# Side-chain recognition in a minibinder for small archaeal modifier protein 3

The target is small archaeal modifier protein 3 from Haloferax volcanii.

Target sequence: MELELRFFATFREVVGQKSIYWRVDDDATVGDVLRSLEAEYDGLAGRLIEDGEVKPHVNVLKNGREVVHLDGMATALDDGDAVSVFPPVAGG

Starting binder sequence: PSEKVRREIYRKFLAAKSPEEGKRVKEEVIKKFGLRTLVEVFKELFPENQKDADDSTDESELRDMAQVLAFGGFPTLKAVLANQ

The predicted pose of the binder on its target:
């Protein structure tokens, strides 16, 4: 399946684009996407995942809903889903 | 947005006592003033995010930004506004 991945703030600078289309297996989860992103982009390594969960204060949204209110890393994905990834909001 | 509109938006969010009330305030502000206005107000409080939204940013991106800025930064929002 194909997803639209959206990046914000410093994550956008690391990726070099505000959004990309990302092809994954039909049974992929949000966690699979985050792991692939950390593997693909050196500047994201260690910034998305901590202890098998979405890193504290990093926000990941599936179609506008925060995945921490869904199934977290296990959140299922469908073809055409939009996944947005935000670094921690400015808190110094 | 004008100073009057900015202050009204701040006052509404500061009165919110839960994430659920914050969500209702967000939708009320969007309905009354527009999604772009909400994003512009919150962007001013979070300098790291000031370079993301522009005139070409679509509605779904603006909604994602509004969601994260309003609630991902809520403790910071209250601290910033308390010092103003």
């Amino acid at each position: 399946m194909e997803l639209e991945l959206r990046f914000f703030a410093t994550f956008r600078e690391v990726v070099g684009q505000k959004s990309i289309y990302w092809r994954v297996d039909d049974d992929a989860t949000v966690g699979d996407v985050l792991r692939s992103l950390e593997a693909e982009y050196d500047g994201l390594a260690g910034r998305l995942i901590e202890d098998g969960e979405v890193k504290p204060h990093v926000n990941v949204l599936k179609n506008g809903r925060e995945v921490v209110h869904l199934d977290g890393m296990a959140t299922a994905l469908d073809d055409g889903d939009a996944v947005s990834v935000f670094p921690p909001v400015a808190g110094g | 947005p004008s100073e009057k509109v900015r202050r009204e938006i701040y006052r509404k969010f500061l009165a919110a006592k839960s994430p659920e009330e914050g969500k209702r305030v967000k939708e009320e502000v969007i309905k009354k003033f527009g999604l772009r206005t909400l994003v512009e107000v919150f962007k001013e409080l979070f300098p790291e995010n000031q370079k993301d939204a522009d005139d070409s940013t679509d509605e779904s991106e603006l909604r994602d930004m509004a969601q994260v800025l309003a609630f991902g930064g809520f403790p910071t929002l209250k601290a910033v506004l308390a010092n103003q």

Every structure and every effect on binding described here comes from computational prediction, and none has been measured.

## 1. L45K and S56I

Together, L45K and S56I are predicted to destabilize the complex. In the starting binder, Leu45 has no lasting target contact and Ser56 only grazes target Lys18. The variant cannot be placed reliably, and these sparse contacts do not explain why.

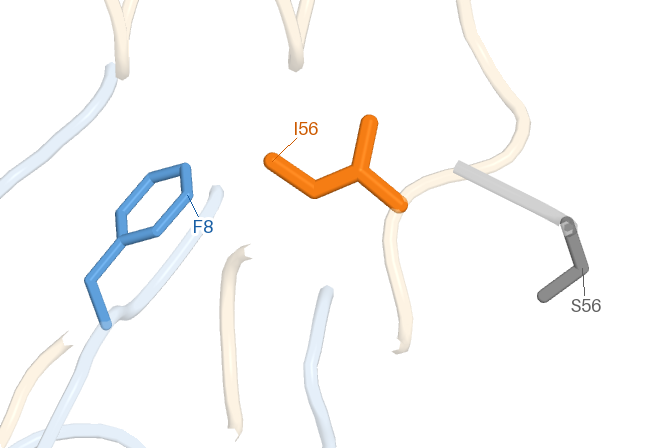
S56I near target Phe8, with the old binder overlaid on the new pose, the old side chain gray, the new one orange and the target blue. In every panel, a dashed line is a polar contact in that particular model; only those that persist from model to model count as bonds in the text.

## 2. D52M and G73T

The pair D52M and G73T is predicted, with some doubt, to destabilize the complex. Binder Asp52 lies against target Phe8, hydrogen-bonds to the Ala9 backbone and forms a salt bridge with Arg12. Methionine lacks the carboxylate behind those polar bonds. However, the new pose is uncertain, and replacing binder Gly73, which has no regular target partner, may also matter.

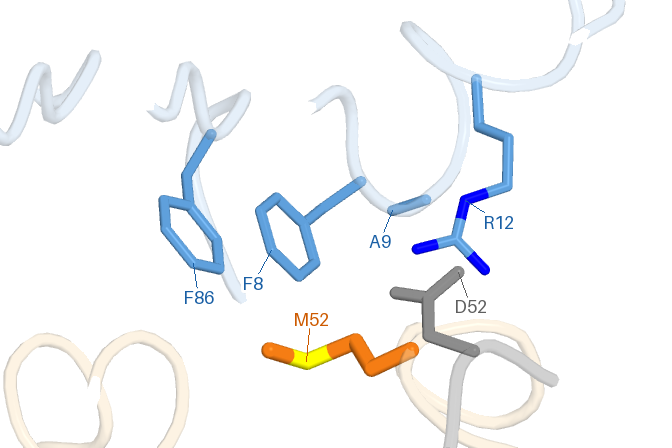
D52M with target Phe8, Ala9, Arg12 and Phe86.

## 3. E20L and T76V

E20L with T76V is predicted to stabilize the complex, and this variant becomes the working design. Binder Thr76 only brushes target Ala90 and Gly91, whereas Val76 rests against Val89. Exchanging a hydroxyl for a methyl plausibly suits this nonpolar loop residue. Binder position 20 makes no sustained contact either way, though an indirect contribution remains possible.

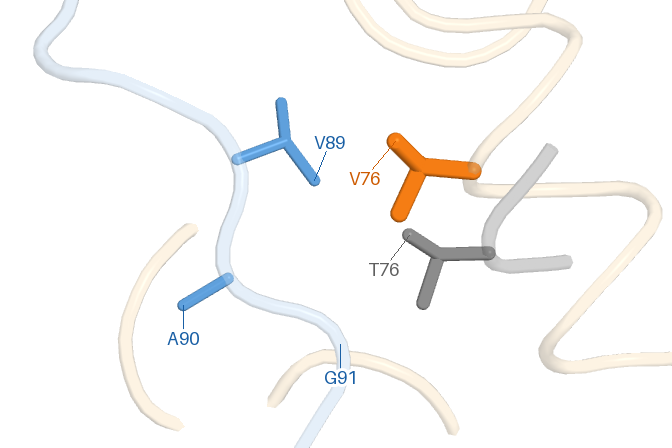
T76V with target Val89, Ala90 and Gly91.

## 4. E48Y

E48Y is predicted to destabilize the complex severely. Glu48, in a binder loop, hardly reaches target Ala9, yet tyrosine here leaves no dependable binding arrangement. The loop may accommodate a bulky ring poorly, but the contacts do not establish a cause.

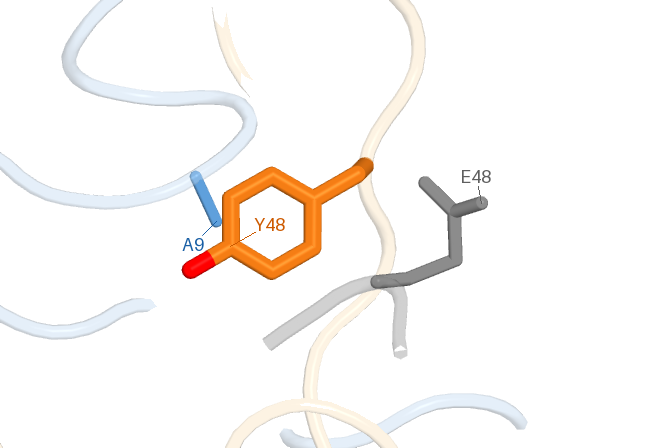
E48Y beside target Ala9.

## 5. E61D and V76S

Combining E61D and V76S is predicted to destabilize the complex greatly. Binder Glu61 meets target Phe8 and pairs with Arg12 and Lys18, while binder Val76 covers target Val89. Aspartate shortens the first side chain and serine makes the second small and polar. Either could be costly, and the variant's placement is too uncertain to separate them.

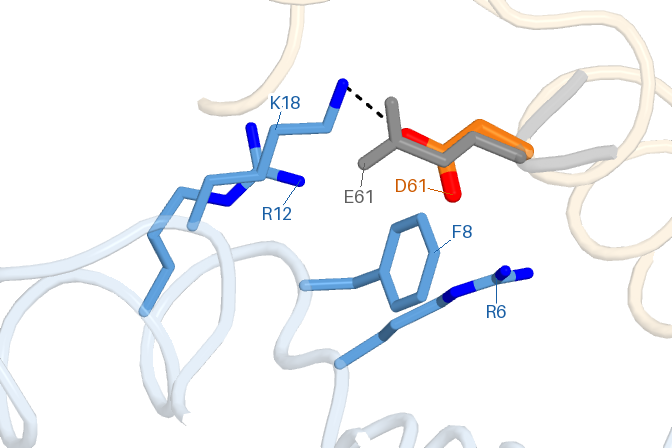
E61D with target Arg6, Phe8, Arg12 and Lys18.

## 6. E61D and V68A

When E61D accompanies V68A, the predicted effect is destabilizing. Binder Asp61 keeps target Phe8 and Arg12 but trades a salt bridge to Lys18 for one to Arg6. Binder Val68 spans Asn59, Leu61 and Phe86 on the target's strands, whereas alanine retains only Phe86. This thinner coverage may contribute, despite new contacts from binder Pro47 and Glu48 to the target's tail.

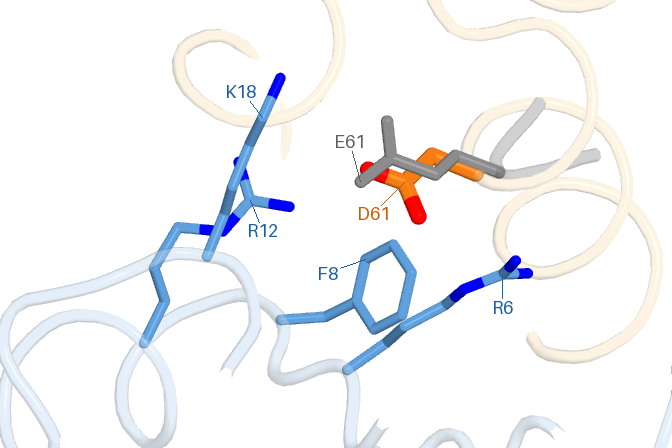
E61D among target Arg6, Phe8, Arg12 and Lys18.

## 7. D64E

D64E is predicted to leave the stability of the complex essentially unchanged and is not retained. Either acid at binder position 64 pairs with target Arg6, hydrogen-bonds to Ser84 and touches Leu61 and Phe86. The longer glutamate also bonds to the backbone of target Gly64. Losses elsewhere, including binder Ser60's hydrogen bond to target Arg6, may offset that gain.

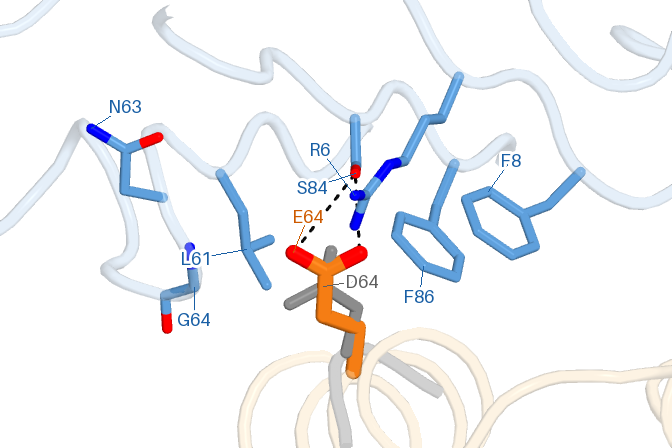
D64E with target Arg6, Leu61, Gly64, Ser84 and Phe86.

## 8. D52W and L69V

A less stable complex is predicted for D52W with L69V. Binder Trp52 lies against target Phe86 and Val89, giving up aspartate's bonds to Ala9 and Arg12. Shortening binder Leu69 also removes its contact with target Val89. The new aromatic surface apparently fails to repay these combined losses.

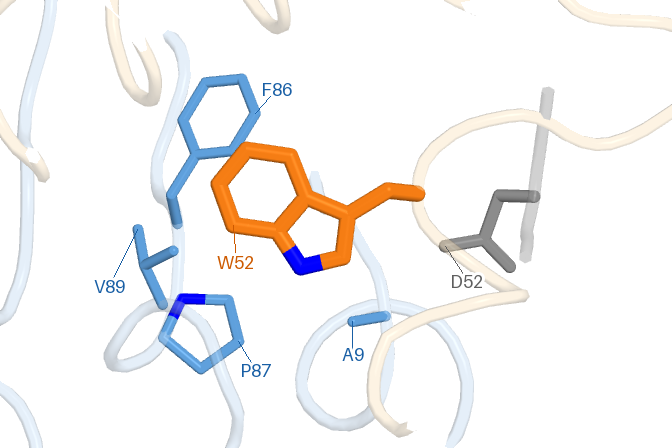
D52W with target Ala9, Phe86, Pro87 and Val89, the old binder overlaid on the new pose.

## 9. V68G and G72A

V68G and G72A are jointly predicted to destabilize the complex. Binder Ala72 gains a hold on target Asn59, but Gly68 only skims the surface that valine covers. Glycine also tends to weaken helices, so lost packing and a looser helix are both plausible causes.

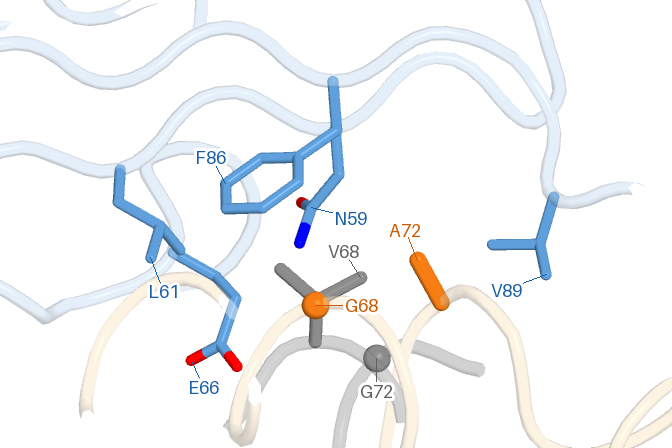
V68G and G72A with target Asn59, Leu61, Glu66, Phe86 and Val89.

## 10. E48I and Q67Y

For E48I with Q67Y, the predicted destabilization is large. Binder Gln67 contacts target Leu61 and hydrogen-bonds to Glu66, but the variant yields no trustworthy pose for comparison. The earlier E48Y result casts suspicion on losing binder Glu48, although neither edit is isolated here.

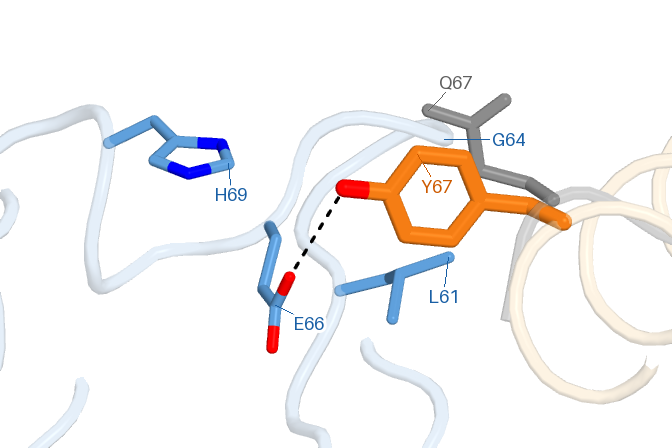
Q67Y with target Leu61, Gly64, Glu66 and His69.

## 11. V68I

V68I makes no appreciable difference to the predicted stability of the complex, so valine stays. Binder Ile68 meets the same target residues, Asn59, Leu61 and Phe86, while binder Asn49, Val76 and Val80 lose contacts with the target's tail. The extra carbon seems tolerated without adding anything useful.

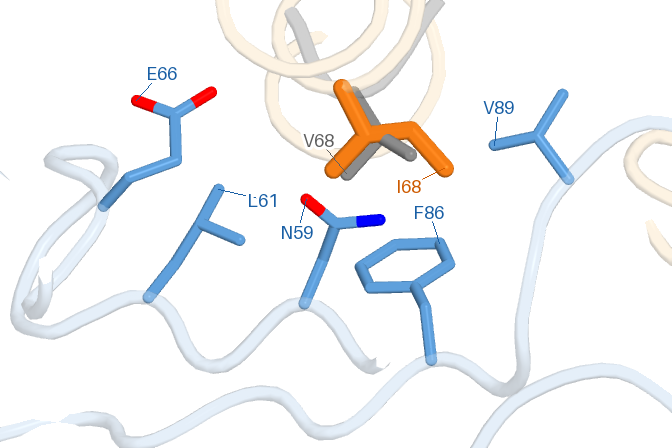
V68I with target Asn59, Leu61, Glu66, Phe86 and Val89.

## 12. E61M

E61M is predicted to stabilize the complex greatly and enters the working design. Binder Glu61 touches target Phe8 and forms salt bridges with Arg12 and Lys18. Methionine gives up those bridges and nestles against Arg6, Phe8 and Lys18, while binder Asp52 regains contact with target Phe8.

Arginine and lysine carry their charges on long hydrocarbon stems, which can form a nonpolar patch beside an aromatic ring. Flexible methionine probably exploits this patch and avoids the cost of stripping water from a carboxylate.

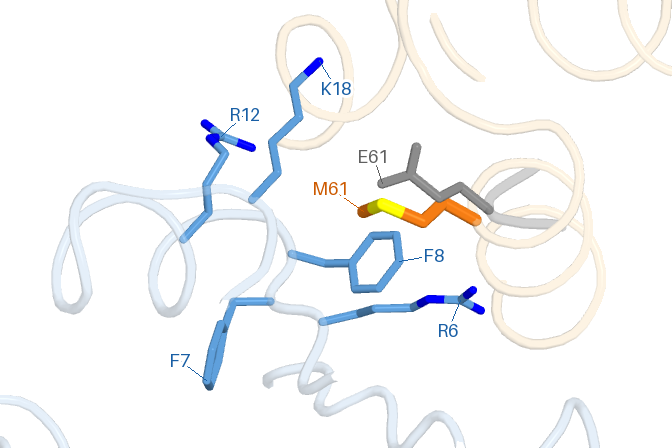
E61M with target Arg6, Phe7, Phe8, Arg12 and Lys18.

## 13. M61D

M61D is predicted to destabilize the complex sharply. Binder Asp61 forms a salt bridge with target Arg6 and still touches Lys18, but loses Phe8. Even with an added bridge from binder Asp55 to target Arg12, charge pairing appears a poor substitute for methionine's nonpolar reach.

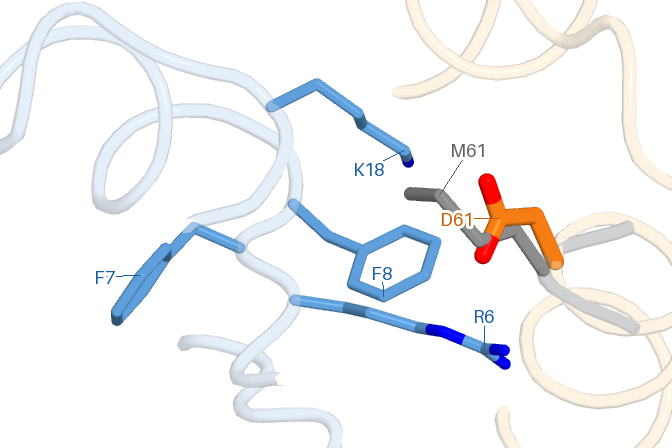
M61D with target Arg6, Phe7, Phe8 and Lys18.

## 14. V68I and V76M

A much less stable complex is predicted from V68I with V76M. Binder Ile68 keeps valine's partners, and Met76 extends beyond target Val89 to Ala90 and Gly91. Elsewhere, binder Asp52 loses target Phe8 and binder Met61 loses target Lys18. Since V68I alone is neutral in an earlier background, the longer Met76, or the combined bulk, may shift the binder unfavorably.

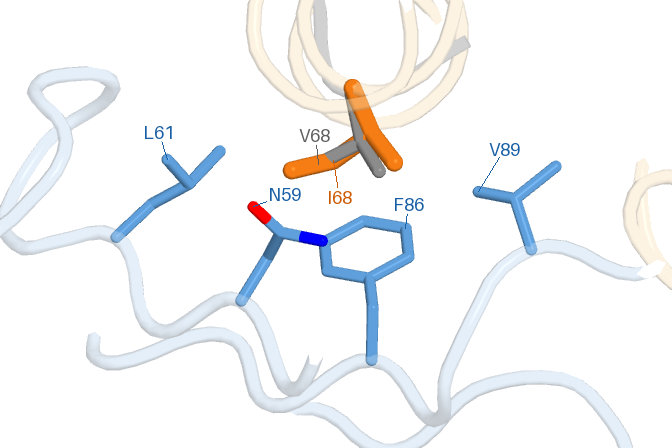
V68I with target Asn59, Leu61, Phe86 and Val89.

## 15. D54Y

On its own, D54Y is predicted to destabilize the complex severely. Binder Asp54 forms a salt bridge with target Lys18 that neutral tyrosine cannot preserve. Lost charge or added bulk could be responsible, but the variant has no well-defined pose to inspect.

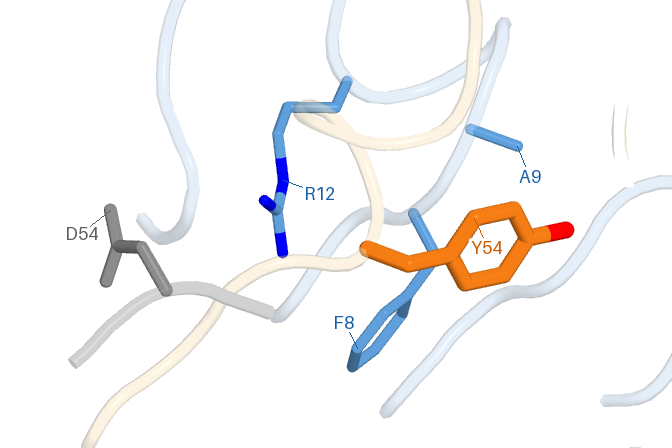
D54Y with target Phe8, Ala9 and Arg12, the old binder overlaid on the new pose.

## 16. S60D and Q67Y

S60D and Q67Y are predicted to stabilize the complex slightly, and both join the working design. Binder Tyr67 preserves glutamine's contacts with target Leu61 and Glu66, including the hydrogen bond to Glu66, and its ring may offer a broader surface. Binder Asp60 loses serine's hydrogen bond to target Arg6, and binder Asp64 loses its bridge to that arginine. The contacts do not reveal which edit supplies the small gain.

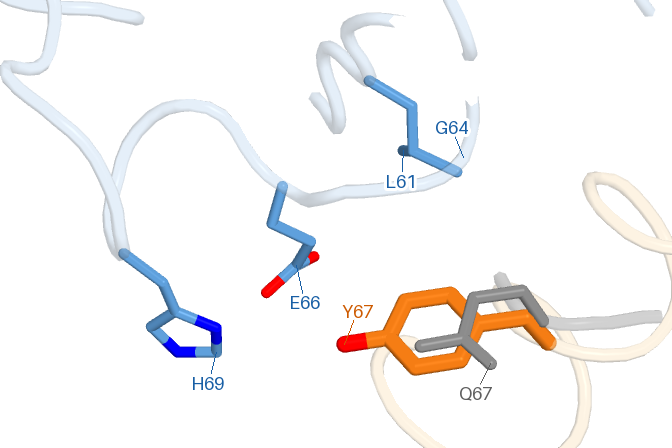
Q67Y beside target Leu61, Gly64, Glu66 and His69.

## 17. M61E and Y67Q

The reversions M61E and Y67Q are predicted to destabilize the complex greatly. Binder Gln67 keeps tyrosine's partners. Binder Glu61 retains target Phe8 and bridges to Arg12, but lacks methionine's packing against Arg6 and Lys18. Given the large effect of E61M alone, losing methionine is the likelier main cause.

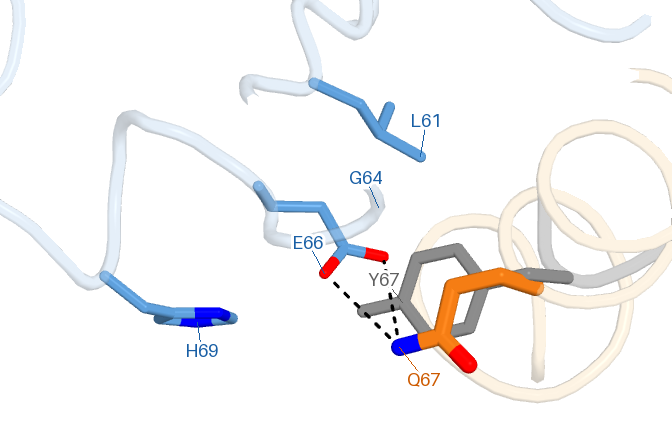
Y67Q with target Leu61, Gly64, Glu66 and His69.

## 18. F33Y and D55E

Strong destabilization of the complex is predicted for F33Y with D55E. Neither binder Phe33 nor Asp55 consistently touches the target in the working design, and the variant's position on the target is unresolved. Both edits are chemically conservative, and the contacts leave their effect unexplained.

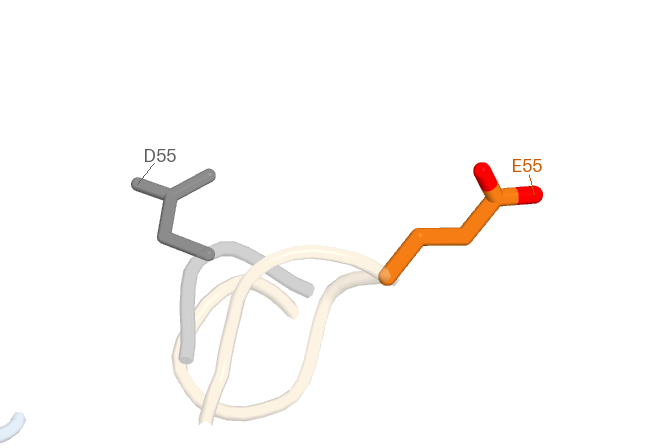
D55E with the old binder overlaid on the new pose and no target residue near enough to draw.

## The resulting design

Variant 16 is the best overall and is predicted to form a far more stable complex than the starting binder. It carries E20L, S60D, E61M, Q67Y and T76V.

Final binder sequence: PSEKVRREIYRKFLAAKSPLEGKRVKEEVIKKFGLRTLVEVFKELFPENQKDADDSTDEDMLRDMAYVLAFGGFPVLKAVLANQ

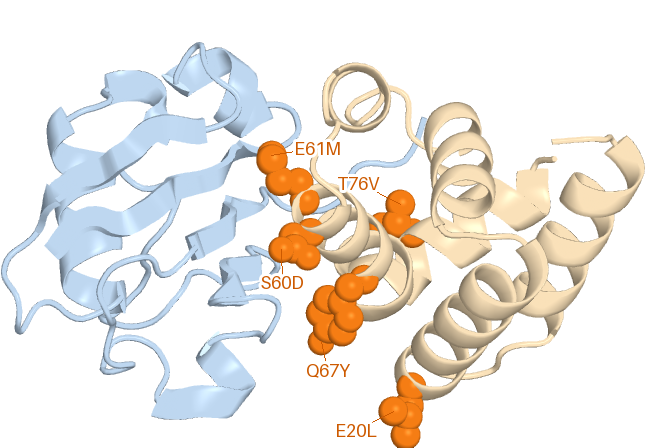
The whole final complex, with the target pale blue, the binder pale orange and side chains that differ from the start as orange spheres.

## What the target wants from a binder

The predictions favor a binder helix that lays nonpolar side chains across the target's strands. The clearest preference is for methionine over either acid at binder position 61, against target Arg6, Phe8 and Lys18. Valine at binder position 68 suits target Asn59, Leu61 and Phe86, and isoleucine offers no predicted gain. Binder Phe46, Leu69 and Val76 gather around target Val89.

Polar contacts complete the modelled interface. Binder position 52 appears to favor aspartate for target Ala9 and Arg12, and position 64 accepts either acid beside target Ser84. Tyrosine or glutamine at binder position 67 can hydrogen-bond to target Glu66.

The predictions argue against replacing binder Glu48 or Asp54 with tyrosine. Paired edits also warn, less conclusively, against making Asp52 hydrophobic, shrinking Val68 or Leu69, and putting serine or methionine at position 76. Overall, they favor well-fitted packing around target Phe8, even where neighboring positive charges seem to invite another salt bridge.